# Editing a minibinder against a Planococcaceae sterol carrier protein

The surface this binder covers is a largely hydrophobic patch on a sterol carrier protein from Planococcaceae. One helical stretch of the target displays a cluster of phenylalanines, another contributes several leucines, and a short loop leads into the second. The binder, an 84-residue helical minibinder, lays its second and third helices across this patch.

Target sequence: MSGVAINNLIEKIDQDGSGLRGYKNTIQFEFTDVGETYNVQFLEDKAVVVDEVERAACVVQITSENFEKLVAGELNPQTAFFFGKIKAKGDLSQLLKLSSILDYYQK

Starting binder sequence: MSFAEKIREFVRRNLRKALRRARSPREGAELVEQVVDDLFPFFAELLEEEEEEISEEELEERNRELMKGLEELKEVYERLMRLA

Predicted complex (target, then binder):
């Protein structure tokens, strides 16, 4: 389930929010293989999933399998975007912030 | 220099360096990946120079210039991987 990987990441952030380095923004993940959407709101030292947002800073379209690779450190967001493993819109520089966050919490 | 010119110059300069330093098509492809990795922080830095919020239309224009740079890098990458 795609939500398990999202929830695991949020749980790690809740345990130690310092990996966000004060990041405050919302990234929407659209899981194209299962038709699920998660709005992950980063709140400087914690993160939550919210049901609705007016506008996410970045929208990432990805499969559950590729998201698992992202959180495992086997794929980074900007490289995934370059090779077409994800599609993204909005502020594409946020892929770099996502990469930084995922690097901190990968294990 | 315009945003578009800065992106194009970054890509051209770093791609040229990668192709000159590569000792094999596989190494060339790896160096192009490194240029991709460096392009995103450069793009972020250019966006931050604006200090003020940019319009959605302006952000889309900036994204288009980033995409043009990435497409050029992708074409070279694919060519190198076919040779590797």
């Amino acid at each position: 389930m795609s939500g398990v990987a999202i929830n695991n990441l949020i749980e790690k952030i809740d345990q130690d929010g310092s990996g966000l380095r004060g990041y405050k923004n919302t990234i929407q993940f659209e899981f194209t293989d299962v038709g699920e959407t998660y709005n992950v709101q980063f709140l400087e030292d914690k993160a939550v999933v919210v049901d609705e947002v007016e506008r996410a800073a970045c929208v990432v379209q990805i499969t559950s399998e590729n998201f698992e690779k992202l959180v495992a450190g086997e794929l980074n967001p900007q490289t995934a975007f370059f090779f077409g493993k994800i599609k993204a819109k909005g502020d594409l520089s946020q892929l770099l912030k996502l990469s930084s966050i995922l690097d901190y919490y990968q294990k | 220099m315009s945003f578009a010119e800065k992106i194009r110059e970054f890509v051209r300069r770093n791609l040229r360096k990668a192709l000159r330093r590569a000792r094999s098509p596989r190494e060339g492809a790896e160096l192009v990946e490194q240029v991709v990795d460096d392009l995103f922080p450069f793009f972020a830095e250019l966006l931050e120079e604006e200090e003020e919020e940019i319009s959605e239309e302006e952000l889309e224009e900036r994204n288009r210039e980033l995409m043009k740079g990435l497409e050029e890098l992708k074409e070279v990458y694919e060519r190198l991987m076919r040779l590797a």

Everything said here about structure and binding comes from computed models, and nothing has been measured.

In the starting model, the target's Phe81, Phe82 and Phe83 are covered by the binder's Glu33, Val36 and Phe40 from helix 2 and Met67, Leu70, Leu73, Lys74 and Tyr77 from helix 3. Phe40 also reaches the target's Gln78 and Leu95, and Pro41 meets its Leu96. Around the target's Gly90 to Ser93 sit the binder's Phe43, Leu59, Asn63 and Leu66.

Each mutant is built on, and compared with, the best design so far, which I call the baseline. Edits always refer to the binder.

## 1. R21K

The predicted change in binding for R21K is essentially none. Position 21 is in binder helix 1, where neither arginine nor lysine makes lasting contact with the target. The edit preserves a positive charge away from the interface, so little effect is unsurprising. The baseline keeps Arg21.

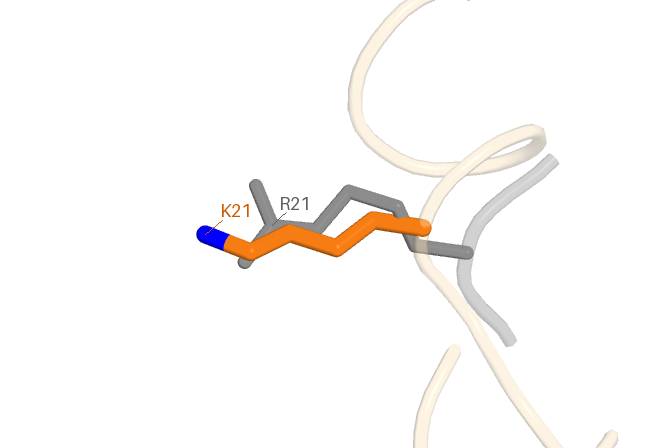
R21K, with no target residue near enough to draw; in the close-ups, the old side chain is gray, the new one orange and target residues blue. Only one of the repeated predictions is pictured each time, with dashes for its possible hydrogen bonds; a bond that most other predictions lack is treated as absent in the text.

## 2. F43H

There is reason to expect that F43H makes binding much weaker. The binder's Phe43, in helix 2, rests against the target's Leu92 and Ser93, whereas His43 holds no consistent contact. Histidine is aromatic too, but it is smaller and much more polar, and probably makes a poor cover for a leucine side chain. Phe43 stays.

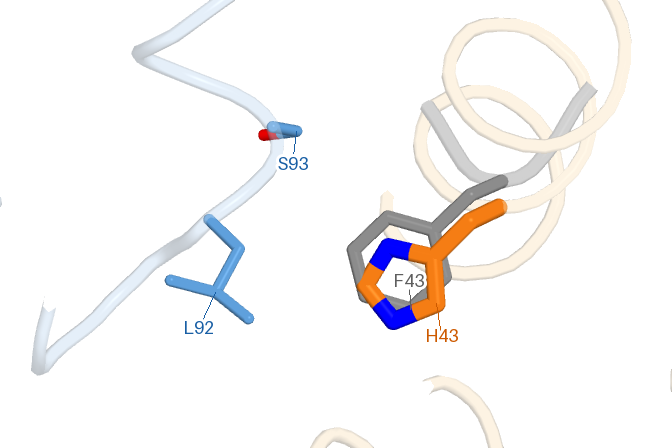
F43H beside the target's Leu92 and Ser93.

## 3. N63Q+L70I

In terms of predicted binding, N63Q+L70I makes the binder far inferior to the baseline. Both positions are in helix 3. Asn63 hydrogen-bonds to the backbone of the target's Gly90 and leans on Leu92. The longer Gln63 bonds to the backbone of both and lies against Asp91. Meanwhile, Leu70 covers the target's Phe81 and Phe82, but Ile70 only grazes Phe82.

Elsewhere, the binder's Lys74 gains a hydrogen bond to the Phe82 backbone, while its Phe43 and Leu66 lose Leu92 and its Leu59 loses Gly90. The added hydrogen bonds apparently do not pay for the lost packing. The blame cannot be divided between the edits, and neither is kept.

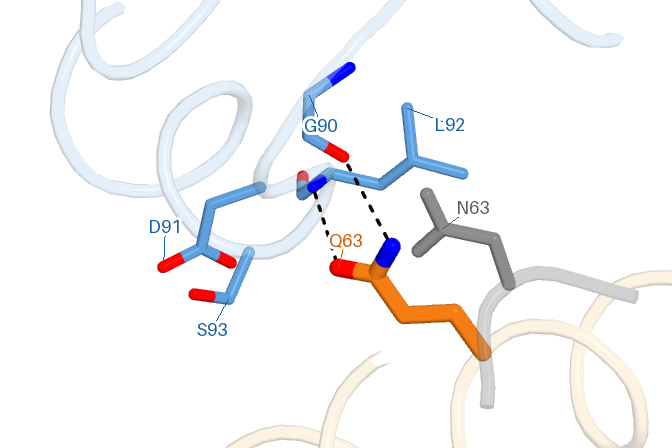
N63Q with the target's Gly90, Asp91, Leu92 and Ser93.

## 4. D37T

D37T is predicted to leave the binder about as potent as before. In helix 2, Asp37 only brushes the target's Asn76, Gln78 and Thr79, and Thr37 brushes just Thr79. Neither short polar side chain engages much here, which may be why removing the charge makes so little difference. The baseline is unchanged.

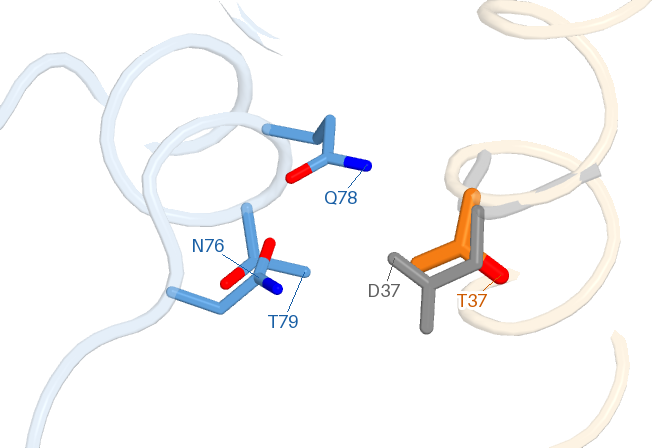
D37T near the target's Asn76, Gln78 and Thr79.

## 5. L73I

For L73I, the computed change in binding is an increase. Leucine and isoleucine at this helix 3 position both sit against the target's Phe82, so the contacts alone do not explain the gain. Isoleucine branches closer to the backbone and may simply fit the ring better. L73I enters the baseline.

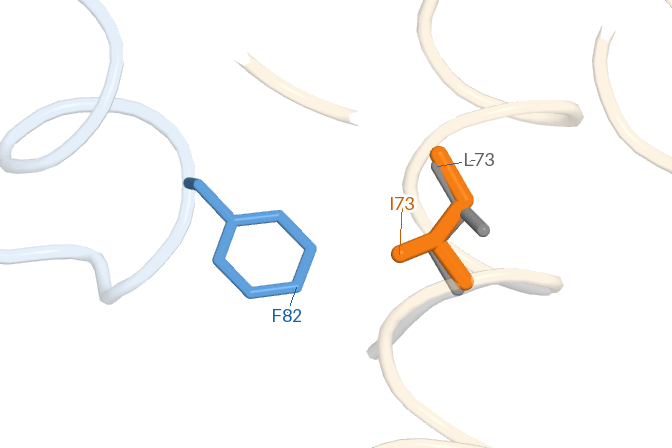
L73I next to the target's Phe82.

## 6. F43Q

F43Q can be expected to weaken binding sharply. Where Phe43 presses on the target's Leu92 and Ser93, Gln43 makes only glancing contact. The binder's neighboring Phe40 also trades the target's Leu95 for Leu96. A flexible polar amide seems no better than histidine at replacing a broad nonpolar ring. The edit is dropped.

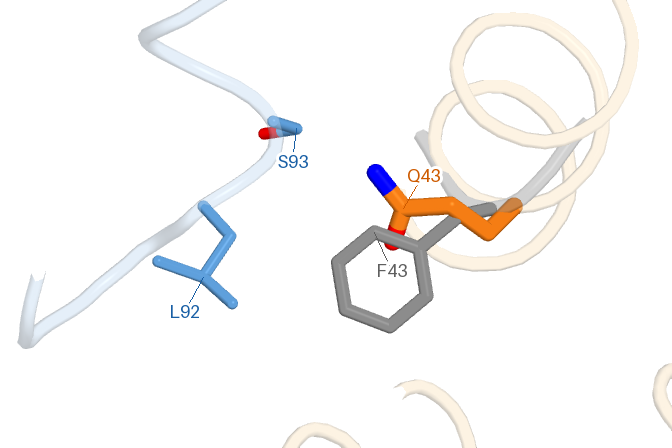
F43Q with the target's Leu92 and Ser93.

## 7. E33D+N63H

E33D+N63H presumably leaves the binder far behind the baseline in predicted binding. The mutant cannot be placed on the target with any confidence, so there are no new contacts to interpret.

In the baseline, Glu33 lies against the target's Phe83, and Asn63 bonds to the Gly90 backbone while touching Leu92. Aspartate would bring the charge closer to the helix and offer the ring less nonpolar chain, while histidine would put a bulkier group against the loop. Either could be costly, and neither is carried forward.

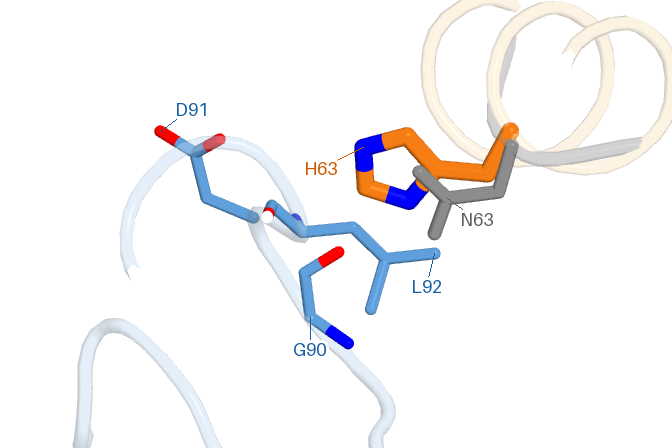
N63H, with the mutant superimposed on the baseline's pose, near the target's Gly90, Asp91 and Leu92.

## 8. F43D+K74N

F43D+K74N is predicted to render the binder far less potent. Again the modelling finds no reliable placement. The edits remove Phe43 from the target's Leu92 and Ser93, and shorten Lys74, which lies along the target's Phe82. A carboxylate facing a leucine is a likely culprit given the other position 43 mutants, but K74N is not tested separately. Both edits are discarded.

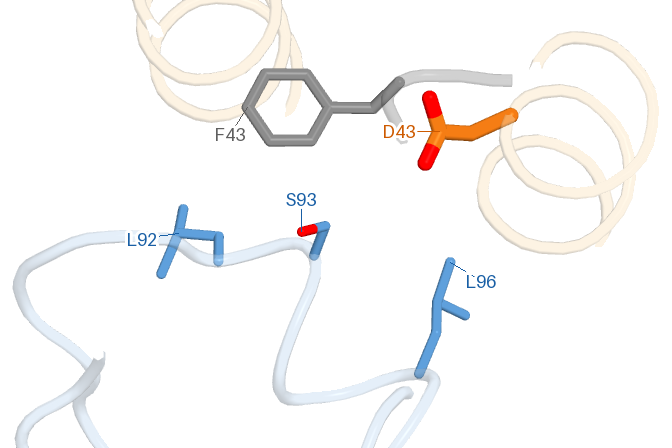
F43D with the target's Leu92, Ser93 and Leu96.

## 9. D37M+F43M

The modelled change in binding for D37M+F43M is a large decrease. In the current baseline, Asp37 hydrogen-bonds to the target's Gln78, and Met37 gives that up to rest on Asn76. Met43 contacts the target's Leu96 in place of Leu92 and Ser93. The binder's Leu59 also comes off Gly90, and its Leu70 comes off Phe82.

Methionine is hydrophobic, so this hints that position 43 needs the shape of phenylalanine as well as its greasiness. Met37 could share the blame, though. The baseline stands.

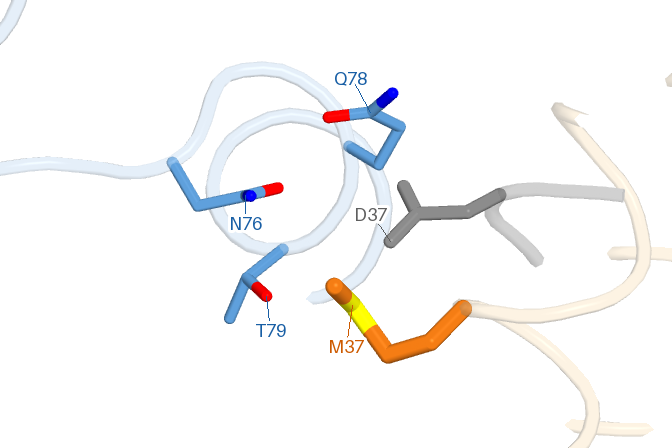
D37M among the target's Asn76, Gln78 and Thr79.

## 10. V36G+P41E

There are grounds to expect weaker binding from V36G+P41E. Val36 sits against the target's Phe82, which Gly36 can hardly reach. Glu41 keeps the contact that Pro41 makes with the target's Leu96, and the binder's Phe40 picks up Leu92 and Leu96.

Glycine leaves a gap beside the ring and tends to destabilize helices, while glutamate puts a charge next to a leucine. Either or both could account for the decline, and neither is adopted.

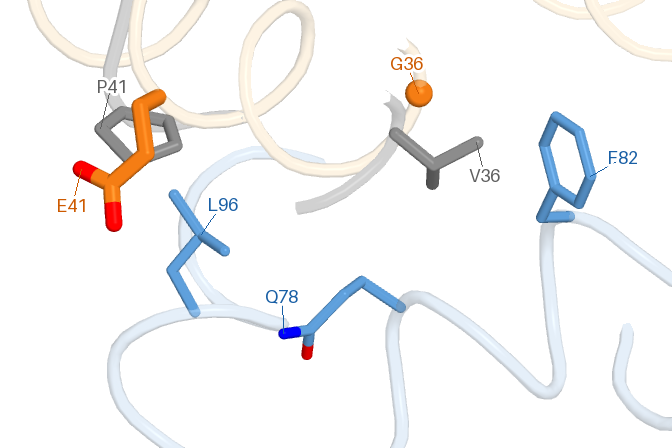
V36G+P41E with the target's Gln78, Phe82 and Leu96.

## 11. E33I+D37L

As for binding the target, E33I+D37L is predicted to make the binder far superior to the baseline. Glu33 contacts only the target's Phe83, whereas Ile33 reaches both Phe82 and Phe83. One helical turn along, Leu37 gives up the aspartate's hydrogen bond to Gln78 and settles against Gln78 and Thr79.

The likely benefit is that acidic groups at the edge of a hydrophobic patch give way to side chains that are cheap to bury. Glutamine and threonine are polar, but their methylene and methyl groups offer surface that leucine can use. The gain belongs to the pair, and both edits enter the baseline.

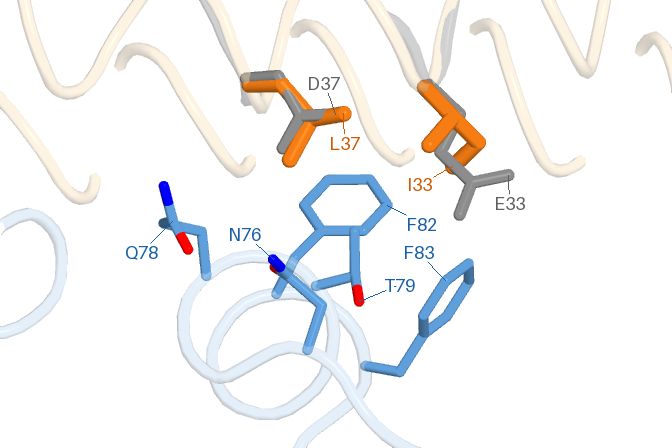
E33I+D37L with the target's Asn76, Gln78, Thr79, Phe82 and Phe83.

## 12. L37N

L37N renders the binder less potent, according to the prediction. Asn37 only skims the target's Asn76, Gln78 and Thr79, losing the close fit of Leu37 against the last two. Because Ile33 is still present, this mutant isolates position 37. Leucine does better than a polar residue of similar shape, probably through nonpolar packing. Leu37 stays.

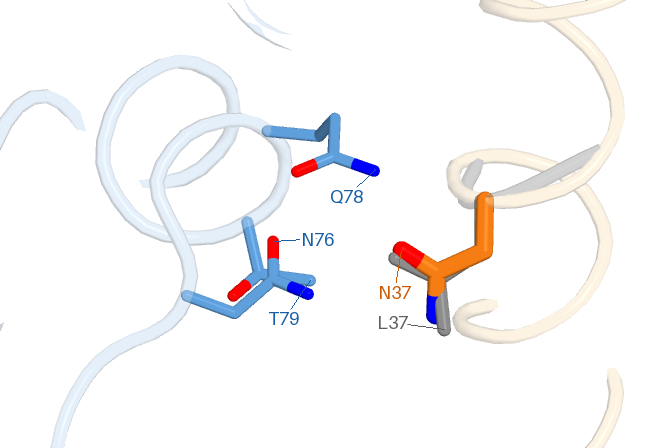
L37N near the target's Asn76, Gln78 and Thr79.

## 13. S55G

For S55G, the predicted binding shows no real change. The binder's Ser55 is in the loop before helix 3, and neither it nor glycine has a persistent contact with the target. Any added flexibility seems to matter little here. The baseline keeps serine.

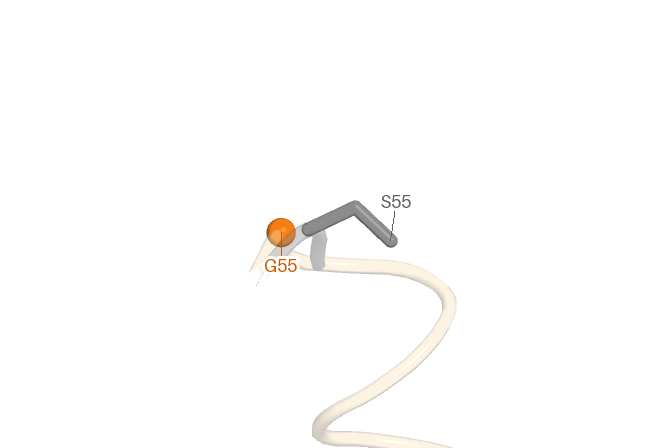
S55G, with no target residue close enough to be shown.

## 14. K74M

K74M is expected to make binding neither stronger nor weaker. Lys74 lies along the target's Phe82, and Met74 touches both Phe82 and Phe83. The hydrocarbon part of lysine may already supply most of the useful packing, so a wider contact need not bring a gain. The edit is not taken up.

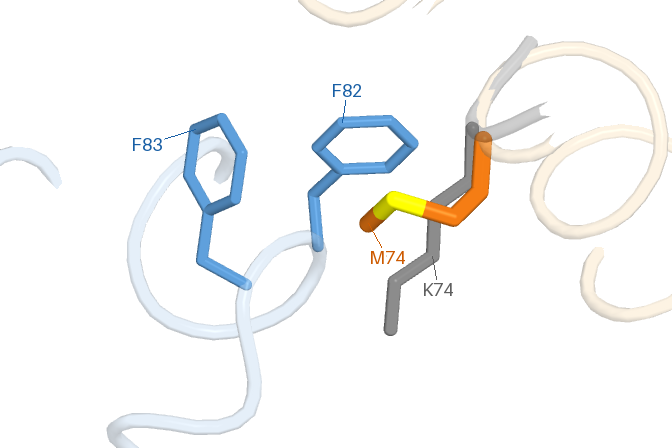
K74M beside the target's Phe82 and Phe83.

## 15. L37I+L66V

In modelled binding, L37I+L66V leaves the binder far inferior to the baseline. Ile37 keeps the target's Thr79 but loses Gln78. In helix 3, Leu66 reaches the target's Leu92, while the shorter Val66 has no stable contact.

Both edits look conservative, yet each introduces branching next to the backbone and loses a contact, apparently for lack of reach. Their separate costs are unknown, and both leucines are retained.

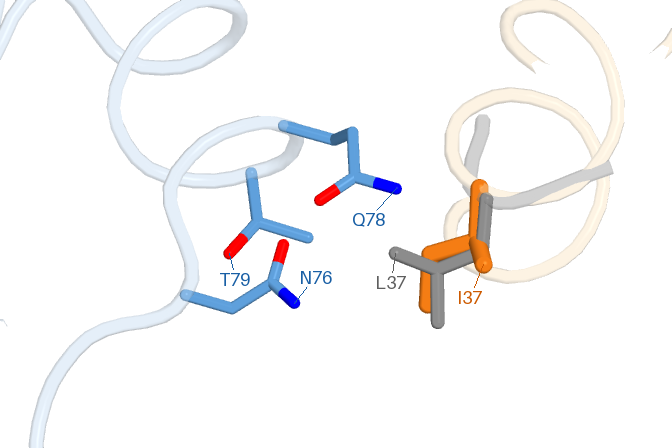
L37I with the target's Asn76, Gln78 and Thr79.

## 16. E56D+N63Q

E56D+N63Q is computed to render the binder less potent. In this baseline, the binder's Glu56 forms a salt bridge with the target's Arg55, and Asp56 preserves it. Gln63 keeps the Gly90 hydrogen bond and Leu92 contact of Asn63, and adds a bond to the Leu92 backbone. However, the binder's Phe43 loses Leu92, Leu59 loses Gly90, and Ile33 loses Phe82.

The Phe43 and Leu59 losses also appear in mutant 3, which suggests that the longer glutamine disturbs the surrounding packing. N63Q is never tested alone, so that remains an inference. Neither edit is kept.

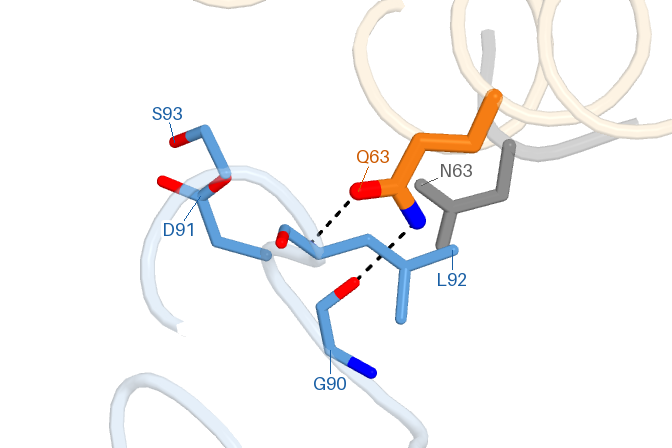
N63Q alongside the target's Gly90, Asp91, Leu92 and Ser93.

## 17. F43H

On the current baseline, the predicted change in binding for F43H is a large decrease. His43 makes only faint contact with the target's Leu92 and Ser93, where Phe43 fits closely. This echoes mutant 2 and suggests that improvements around the target's Phe82 do not compensate for poor coverage of Leu92. Phe43 remains.

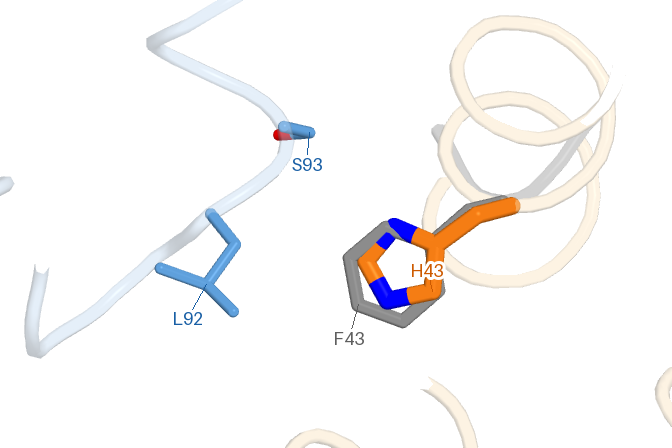
F43H next to the target's Leu92 and Ser93.

## 18. E65A+K74M

There is reason to expect that E65A+K74M leaves binding about where it is. Position 65, in helix 3, has no sustained target contact as either glutamate or alanine. Met74 again extends the Phe82 contact of lysine to Phe83. The salt bridge between the binder's Glu56 and the target's Arg55 disappears with no evident penalty, so it is probably a minor contributor. The baseline is unchanged.

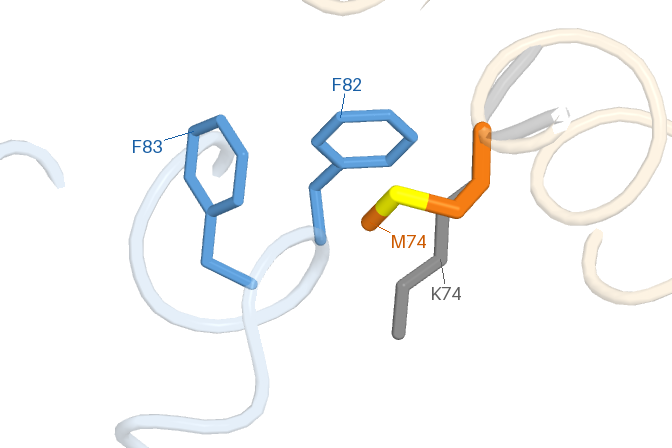
K74M with the target's Phe82 and Phe83.

## What this target wants from a binder

The best design overall is mutant 11, which carries E33I+D37L+L73I relative to the start. It is predicted to bind far better than the starting design, and its interface is modelled with confidence.

Final binder sequence: MSFAEKIREFVRRNLRKALRRARSPREGAELVIQVVLDLFPFFAELLEEEEEEISEEELEERNRELMKGLEEIKEVYERLMRLA

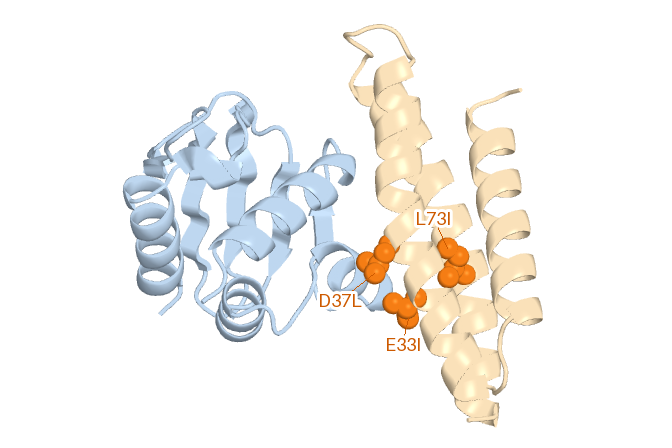
The whole final complex, with the target in pale blue, the binder in pale orange and the side chains that differ from the start as orange spheres.

The predictions favor close nonpolar coverage of the target's phenylalanine cluster. The binder's Ile33, Val36, Leu70, Ile73 and Lys74 surround Phe82, while Phe40, Met67 and Leu70 cover Phe81, and Ile33 and Tyr77 meet Phe83. Isoleucine is preferred to leucine at position 73, and position 74 accepts lysine or methionine. Next to the cluster, leucine is the favored choice at position 37, where it spans the target's Gln78 and Thr79.

Around the target's Leu92, the predictions favor keeping Phe43, since every mutant that replaces it fares far worse. They also support keeping Leu66 for reach and the compact Asn63 for its hydrogen bond to the Gly90 backbone, although those positions are changed only in paired edits. The binder's positions 21, 55 and 65 lie off the interface and tolerate the substitutions tried.

The models argue against polar residues at position 43, against returning position 37 to a polar residue, and, more tentatively, against shrinking side chains that touch Phe82 or Leu92. They also give no reason to accept an extra hydrogen bond at the cost of nearby hydrophobic packing.